Substitutions in a minibinder against cytochrome c

The target was cytochrome c from a Pseudomonadota bacterium.

Target sequence: MRAIASKLLCTGLVAGIAGCAGETPPAPAPFEPVADVKQVMQAITIPASDAVWGVATKEPASDEEWLAIKNNALALAESGNLLLMNGRTIAGRAVGEEEEWRGYAKELIRTAVLAAEAAEARDLERILDAGDEIYNVCESCHQKYMPQPQPPEGTAEQAQ

Starting binder sequence: MSRRNRKKIKLLYKLFKYKIRYRLGFEPEGMPSDDEIDENMSDEDFKKLAEFLSKYFDFELDED

The predicted pose of the binder on its target:
């Protein structure tokens, strides 16, 4: 009488290899932020959005100008990824863990990609529409996370 | 006025308000809200808004 070792191994193989809890690969090294939130805004997000919104004042007139707009839209989108890095804080508040903060960063990425696609298509009406959506994201995020504008000199409305 | 021109004016108006509010530190008075712009403003009102915005931006509109 033959034993039924039918299994064959399909059994033995176990994808358990993948699931073996005893052996996890080393975690990738985390990305370490160089710029804080304000510096990301000043160094990347603002200049990139200004370039995209600039189509409202002067229509791109060449392939090189359209490419520059597309590249700024991509920089704008990537600045949203920088806002999603671990450890983002504003005045000690861990905003990077908040779903609303992450939601605004993802909407910035989504709307900036729409602008990049419109620039690839050389489509002025589409990029004006994307620019409007980008503005709405920026405004909504700033209303939630940015205190009222401060007067110059001496008012501590913004917690130092 | 063309739809493209209306989109330019609407976006420039939003950018103007953002500049005033966050870069100069005050809220402009007497300006239409974003909702009023999103309603169908008349062509005459858009022309007045475009004339106002031309003091702050250097931009071109398509001819009618």
């Amino acid at each position: 009488m033959r034993a039924i070792a039918s299994k064959l191994l399909c059994t033995g193989l176990v994808a358990g290899i993948a699931g073996c809890a005893g052996e996890t690969p080393p975690a990738p090294a985390p990305f370490e932020p160089v710029a804080d939130v304000k510096q990301v805004m000043q160094a990347i997000t603002i200049p990139a959005s200004d370039a995209v919104w600039g189509v409202a004042t002067k229509e791109p007139a060449s392939d090189e100008e359209w490419l520059a707009i597309k590249n700024n839209a991509l920089a704008l989108a990537e600045s949203g990824n920088l806002l999603l890095m671990n450890g983002r804080t504003i005045a000690g508040r861990a905003v990077g863990e908040e779903e609303e903060w992450r939601g605004y960063a993802k909407e910035l990425i989504r709307t900036a990609v729409l602008a990049a696609e419109a620039a690839e298509a050389r489509d002025l009406e589409r990029i004006l529409d994307a620019g409007d959506e980008i503005y709405n994201v920026c405004e909504s995020c700033h209303q939630k996370y940015m205190p009222q504008p401060q007067p110059p000199e001496g008012t501590a409305e913004q917690a130092q | 006025m063309s739809r493209r021109n209306r989109k330019k004016i609407k976006l420039l108006y939003k950018l103007f308000k953002y500049k005033i509010r966050y870069r100069l530190g005050f809220e402009p008075e007497g300006m239409p809200s974003d909702d009023e712009i999103d309603e169908n403003m008349s062509d005459e009102d858009f022309k007045k808004l475009a004339e106002f915005l031309s003091k702050y931006f250097d931009f071109e509109l398509d001819e009618d």

All complexes described here were modeled, and every binding outcome is a prediction drawn from those models, not a measurement.

1. Lys14Tyr/Asp62Asn left predicted binding unchanged from the starting design, which remained the template, meaning the best design so far. In the binder's first helix, Lys14 had formed a salt bridge with target Asp132 and hydrogen bonds to Asn136 and the Tyr135 backbone. Tyr14 instead hydrogen-bonded to Asp132 and lay against target Trp53 and Tyr135, with the binder somewhat repositioned. Aromatic packing may have made up for the lost charge pair. Binder loop residue 62 had no lasting target contact in either form.

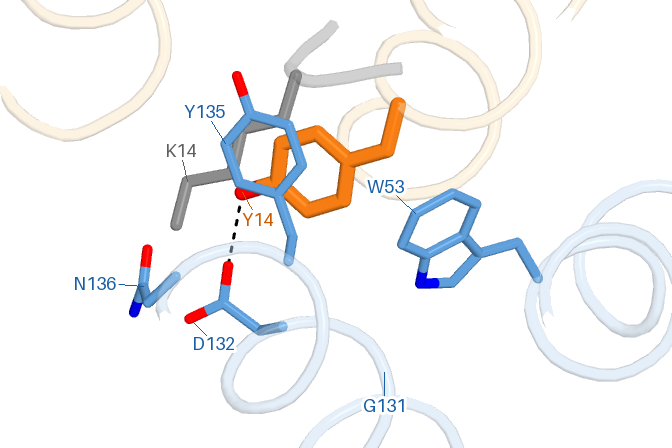
Lys14Tyr, with the old side chain in gray, the new one in orange, and target Trp53, Gly131, Asp132, Tyr135 and Asn136 in blue. The close-ups each come from a single predicted structure, whose polar contacts are dashed; the text goes by what most predictions agree on, which may be fewer bonds.

2. With Phe59Trp, computed binding went down, and the substitution was dropped. Both rings at this binder loop position rested against target Thr57, so the larger one found no new partner. The binder settled differently, bringing its Tyr22 against target Gln148 but losing the salt bridge from its Lys10 to target Asp132. The indole may have been too bulky to fit without moving the binder.

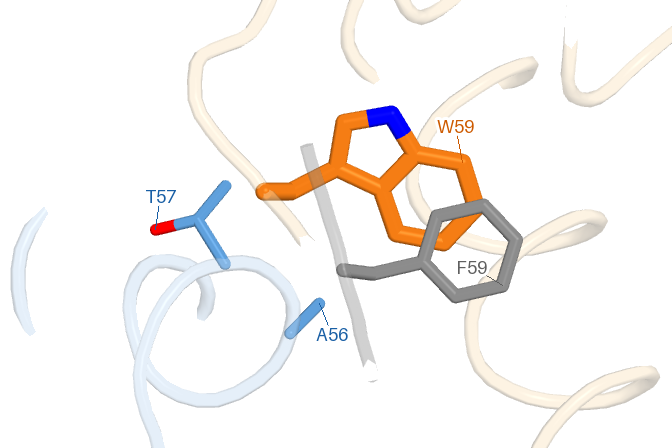
Phe59Trp beside target Ala56 and Thr57.

3. Leu11Lys/Tyr18Leu ranked far lower than the template and was discarded. In the binder's first helix, Leu11 had packed against target Trp53 and Gly131, while Tyr18 had touched target Tyr135 and hydrogen-bonded to His142. The variant could not be placed reliably on the target, so its contacts were unknown. Putting a charge against the nonpolar surface of Trp53 was a plausible cause, but the two substitutions were not tested separately.

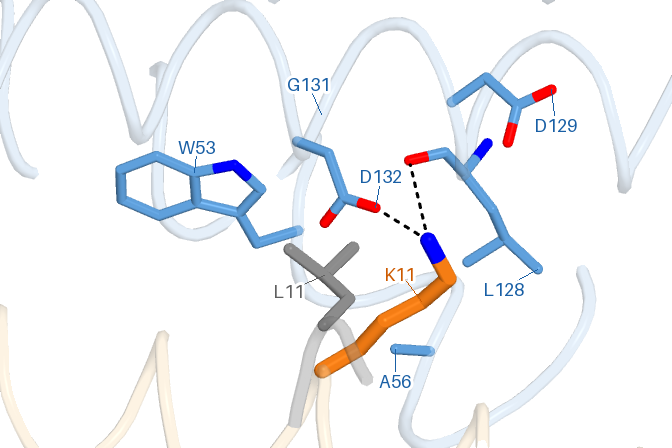
Leu11Lys with target Trp53, Ala56, Leu128, Asp129, Gly131 and Asp132.

4. Tyr22Glu/Glu60Arg made no clear difference to predicted binding and was not kept. Binder Tyr22, late in the first helix, had lain against target Met146 and Pro149, whereas Glu22 held no contact. Binder Tyr18 also lost its packing with target Tyr135. Loop residue 60 only grazed target Thr57 with either charge. The packing of Tyr22 seemed dispensable in this template.

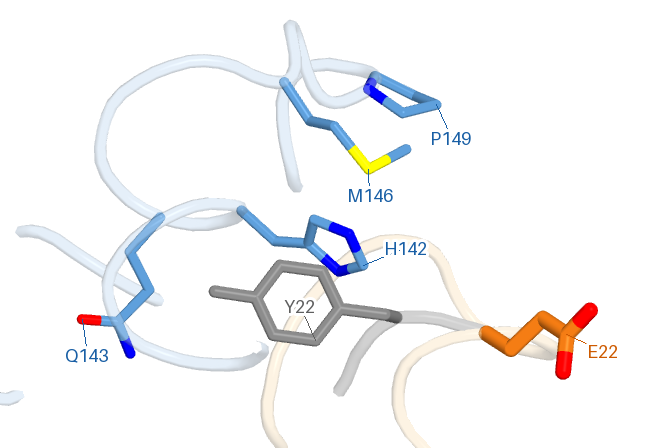
Tyr22Glu near target His142, Gln143, Met146 and Pro149.

5. Tyr18Met improved predicted binding and became the template. Binder Tyr18 had bridged target Tyr135 and His142, with a hydrogen bond to the latter. Met18 gave up His142 and packed against both Trp53 and Tyr135, suggesting that a flexible, nonpolar side chain suited this aromatic patch better than a rigid phenol. Binder Arg4 gained a salt bridge to target Glu125. The improvement came despite the loss of binder Lys10's salt bridge to target Asp132 and Lys14's hydrogen bond to the Tyr135 backbone.

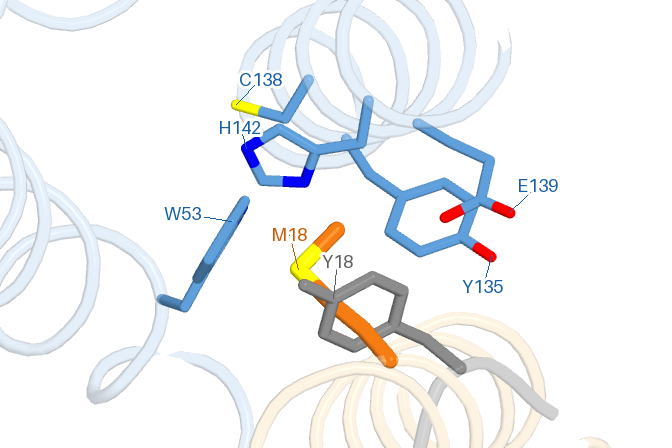
Tyr18Met among target Trp53, Tyr135, Cys138, Glu139 and His142.

6. Leu12Ile ranked level with the Met18 template, which was retained. Leu12, in the binder's first helix, had touched target Ala56, and the β-branched isoleucine reached Thr57 as well. Binder Leu11 also gained contact with Ala56, and Met18 with target Cys138 and Glu139. This broader packing did not by itself bring a predicted advantage.

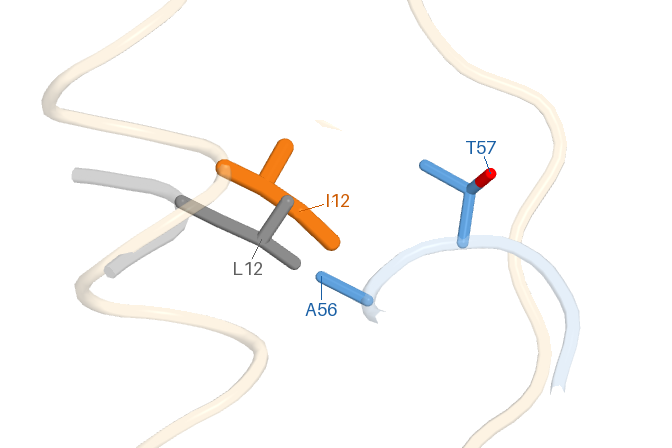
Leu12Ile against target Ala56 and Thr57.

7. Computed binding held steady with Arg21Ala, and the template kept its arginine. Near the end of the binder's first helix, Arg21 had formed a salt bridge with target Glu139, which alanine could not replace. The binder moved, however, and its Lys19 paired with target Asp50. The new arrangement may have compensated for the loss.

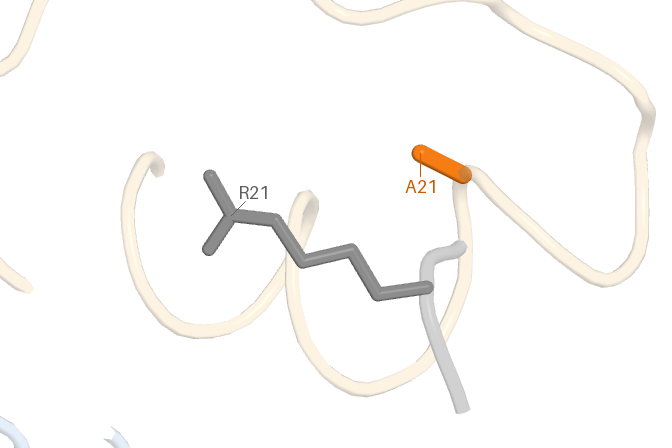
Arg21Ala with the old binder laid onto the new pose, and no target residue close enough to be drawn.

8. Leu15Val/Phe26Trp was predicted to bind about as tightly as the template and was set aside. In the binder's first helix, the shorter Val15 still reached target Trp53. In the following loop, Phe26 had rested on target Pro152, while Trp26 only brushed Thr155. A change in the binder's placement brought its Lys8, Leu12 and Met18 against target Ala56, Thr57 and Cys138, respectively, with no net benefit.

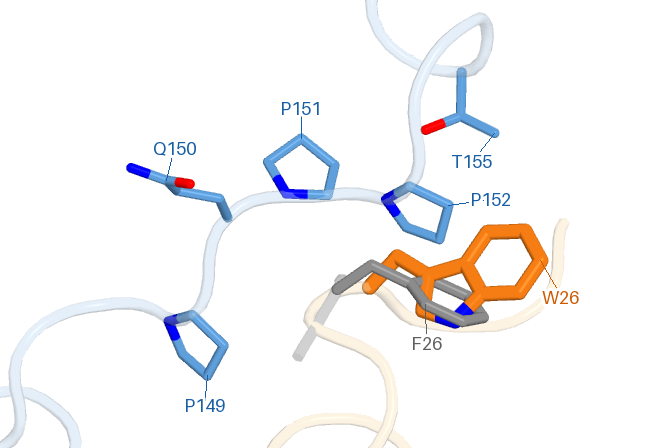
Phe26Trp near target Pro149, Gln150, Pro151, Pro152 and Thr155.

9. After Asp58Asn, predicted binding was unchanged, as was the template. This binder loop residue made only glancing contact with target Thr57, whether acid or amide. Its charge apparently mattered little at the rim of the interface.

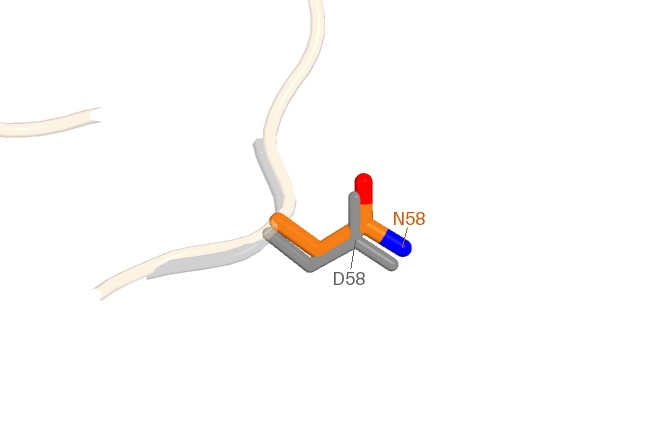
Asp58Asn, with no target residue near enough to be shown.

10. Leu24Phe/Phe59Leu ranked neither higher nor lower and was not carried forward. Binder loop residue 24 went from having no stable contact to skimming target Pro151. Leu59 touched target Ala56 and Thr57 only lightly, where Phe59 had packed against Thr57. Binder Lys8, Leu12 and Glu60 gained contacts with target Ala56, Thr57 and Lys58, respectively, which may have offset the missing ring.

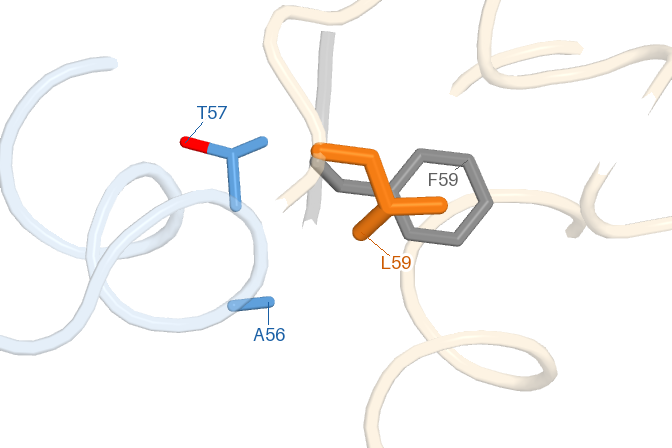
Phe59Leu beside target Ala56 and Thr57.

11. Arg23Asn had no evident effect on computed binding, so the template stood. Neither side chain, in the loop just beyond the binder's first helix, engaged the target consistently. In this template the substitution had no interaction to disrupt, and it added none.

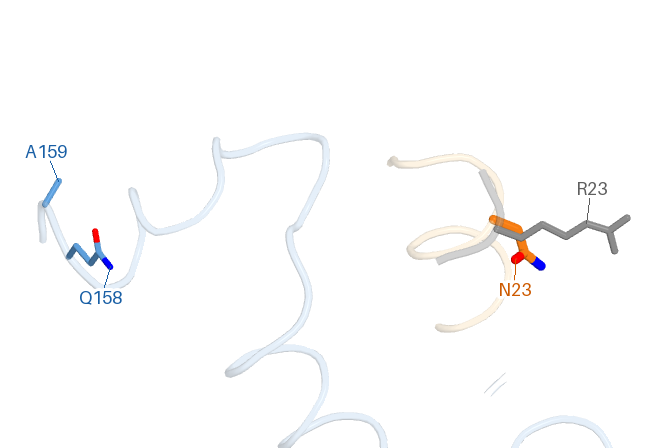
Arg23Asn near target Gln158 and Ala159.

12. Leu12Ile/Leu24Gly was predicted to bind more tightly and became the template, with Met18 retained. As before, binder Ile12 extended its contact from target Ala56 to Thr57. Binder Lys8 gained packing with Ala56, and Leu11 with Ala56 and Leu128. Loop residue 24 had no persistent target contact as leucine or glycine. Because Leu12Ile alone had been neutral in variant 6, the gain appeared to need Gly24, either alone or together with Ile12. Glycine permits backbone angles that leucine disfavors and may have eased the turn out of the helix, but it was never tested singly.

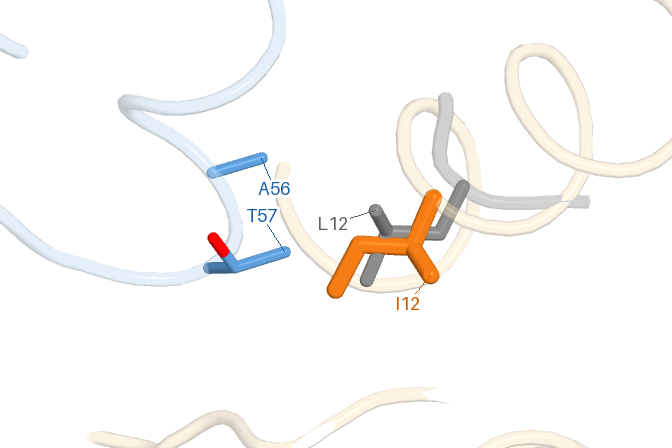
Leu12Ile with target Ala56 and Thr57.

13. On the new template, Arg21Ala reduced predicted binding and was rejected. The binder again lost the salt bridge to target Glu139. Its Tyr22 also lost a hydrogen bond and packing with Glu139, its Arg4 lost packing with target Glu125, and its Asp34 came close to the like-charged Glu139. Unlike in variant 7, no replacement salt bridge appeared. The value of Arg21 therefore seemed to depend on the rest of the design.

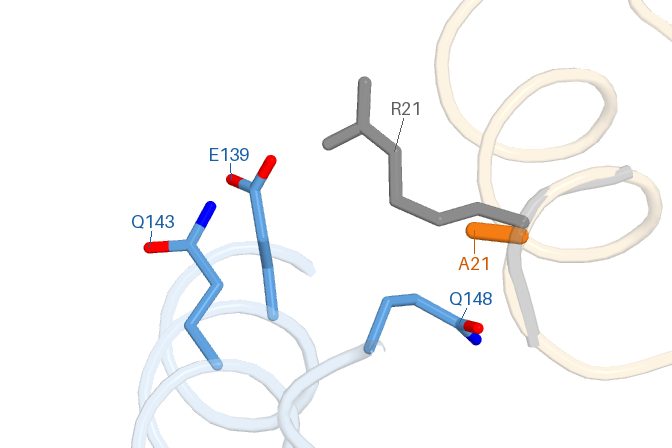
Arg21Ala near target Glu139, Gln143 and Gln148.

14. Phe16Leu/Phe26Ile ranked alongside the template and was not adopted. Residue 16, in the binder's first helix, had no regular target contact in either form. Loop residue Phe26 had lain against target Glu157 and Gln158, and Ile26 lost both. The changes around binder Arg4, Tyr22 and Asp34 seen in variant 13 recurred here without a penalty, which pointed to Arg21's own salt bridge as the more important loss there.

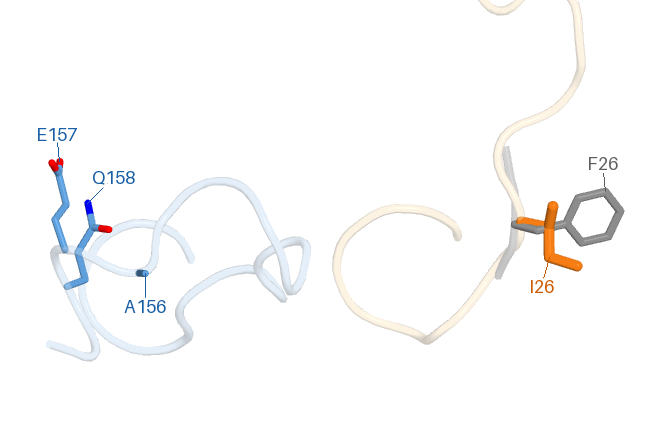
Phe26Ile near target Ala156, Glu157 and Gln158.

15. Predicted binding was unaltered by Leu15Ser, and the template kept leucine. Even the small, polar Ser15 stayed in contact with target Trp53, while binder Met18 gained packing with target Cys138 and Phe57 with target Thr57. Together with the valine of variant 8, this suggested that position 15 did not require a large hydrophobic side chain.

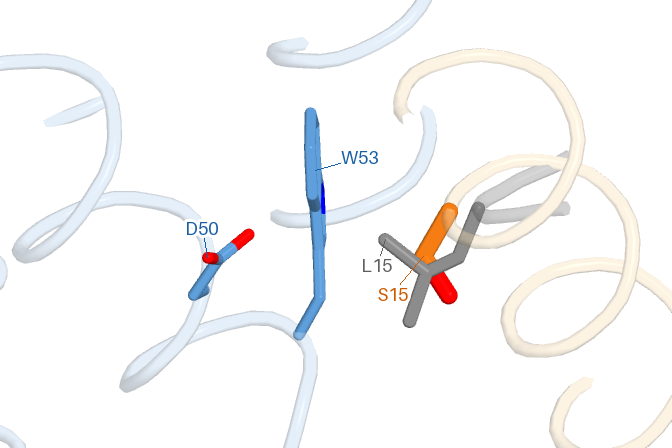
Leu15Ser beside target Asp50 and Trp53.

16. With Glu51Lys/Asp62Glu, computed binding went neither up nor down, and neither substitution was kept. Residue 51, in the binder's second helix, did not engage the target with either charge. Binder Asp62 had sat near target Glu59, and Glu62 preserved that like-charge pairing, so any repulsion presumably remained.

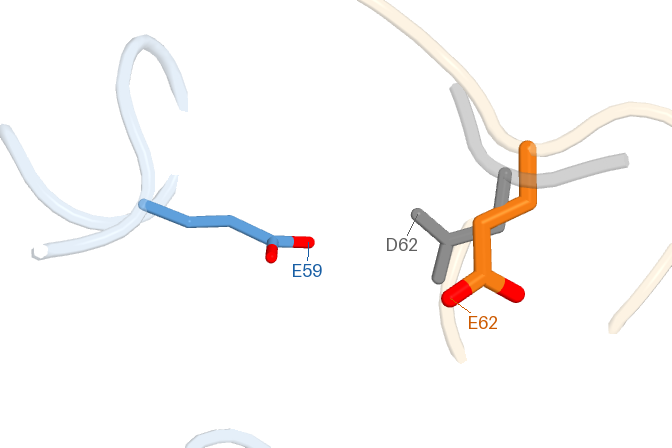
Asp62Glu near target Glu59.

17. The Ser33Thr variant ranked on a par with the template and did not replace it. Both small hydroxyl side chains at this binder loop position lacked a sustained target contact. Binder Arg4 lost its packing against target Glu125, at no apparent cost.

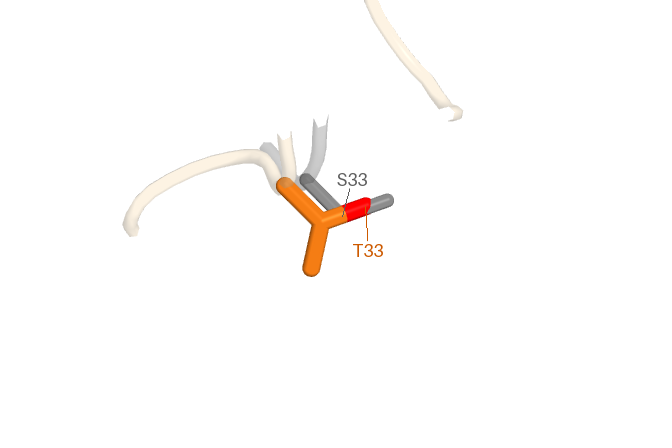
Ser33Thr, with no target residue close enough to appear.

18. Gly25Asn was predicted to bind more weakly and was not kept. Neither residue at this binder loop position held a target contact. Binder Lys7 lost its packing with target Leu128, while Lys19 gained a salt bridge to target Asp50. These contacts did not clearly explain the decline, although the loop may have needed glycine's backbone freedom.

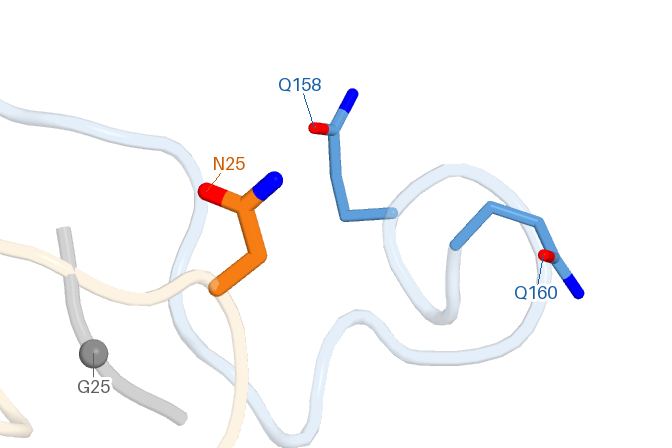
Gly25Asn near target Gln158 and Gln160, with the old binder laid onto the new pose.

The best design overall was variant 12, which carried Leu12Ile/Tyr18Met/Leu24Gly relative to the start. It ranked far higher than the starting design in predicted binding, and its interface was modeled with confidence.

Final binder sequence: MSRRNRKKIKLIYKLFKMKIRYRGGFEPEGMPSDDEIDENMSDEDFKKLAEFLSKYFDFELDED

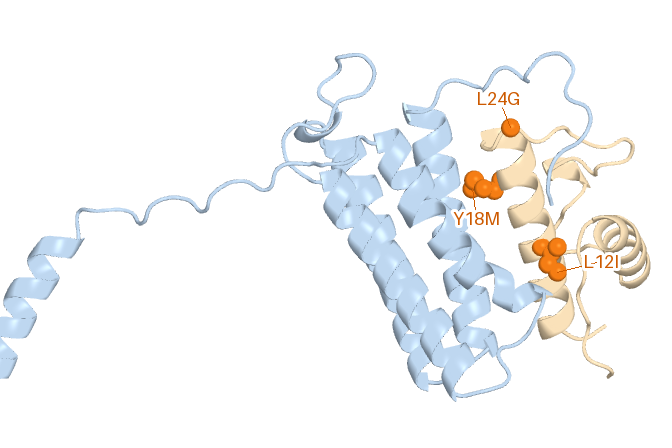
The whole final complex, with the target in pale blue, the binder in pale orange, and side chains that differ from the start as orange spheres.

For this target, the predictions favored a helix with a nonpolar face flanked by basic side chains. At the center, binder Leu11 lay against target Trp53, Ala56, Leu128 and Gly131, Ile12 against Ala56 and Thr57, and Met18 against Trp53 and Tyr135. Methionine in place of tyrosine at position 18 was the only substitution that improved predicted binding when tested alone. Position 15 also touched Trp53 but tolerated smaller side chains.

Around this core, positive charges matched the target's acids. Binder Arg3, Arg4 and Lys7 paired with target Glu125, Lys7 also with Asp129, Lys14 with Asp132, Arg21 with Glu139, and Arg23 with Asp50. Of these, Arg21 had direct support from a single substitution in the final template, whereas Lys14 had given way to tyrosine in an early double variant without a predicted loss. The aromatic contacts of binder positions 22 and 26 appeared replaceable.

The predictions also favored glycine at binder positions 24 and 25, just past the helix, although Gly24 was assessed only together with Ile12. They argued against asparagine at 25, tryptophan at 59, removing Arg21 from the final design and, most strongly, combining lysine at 11 with leucine at 18.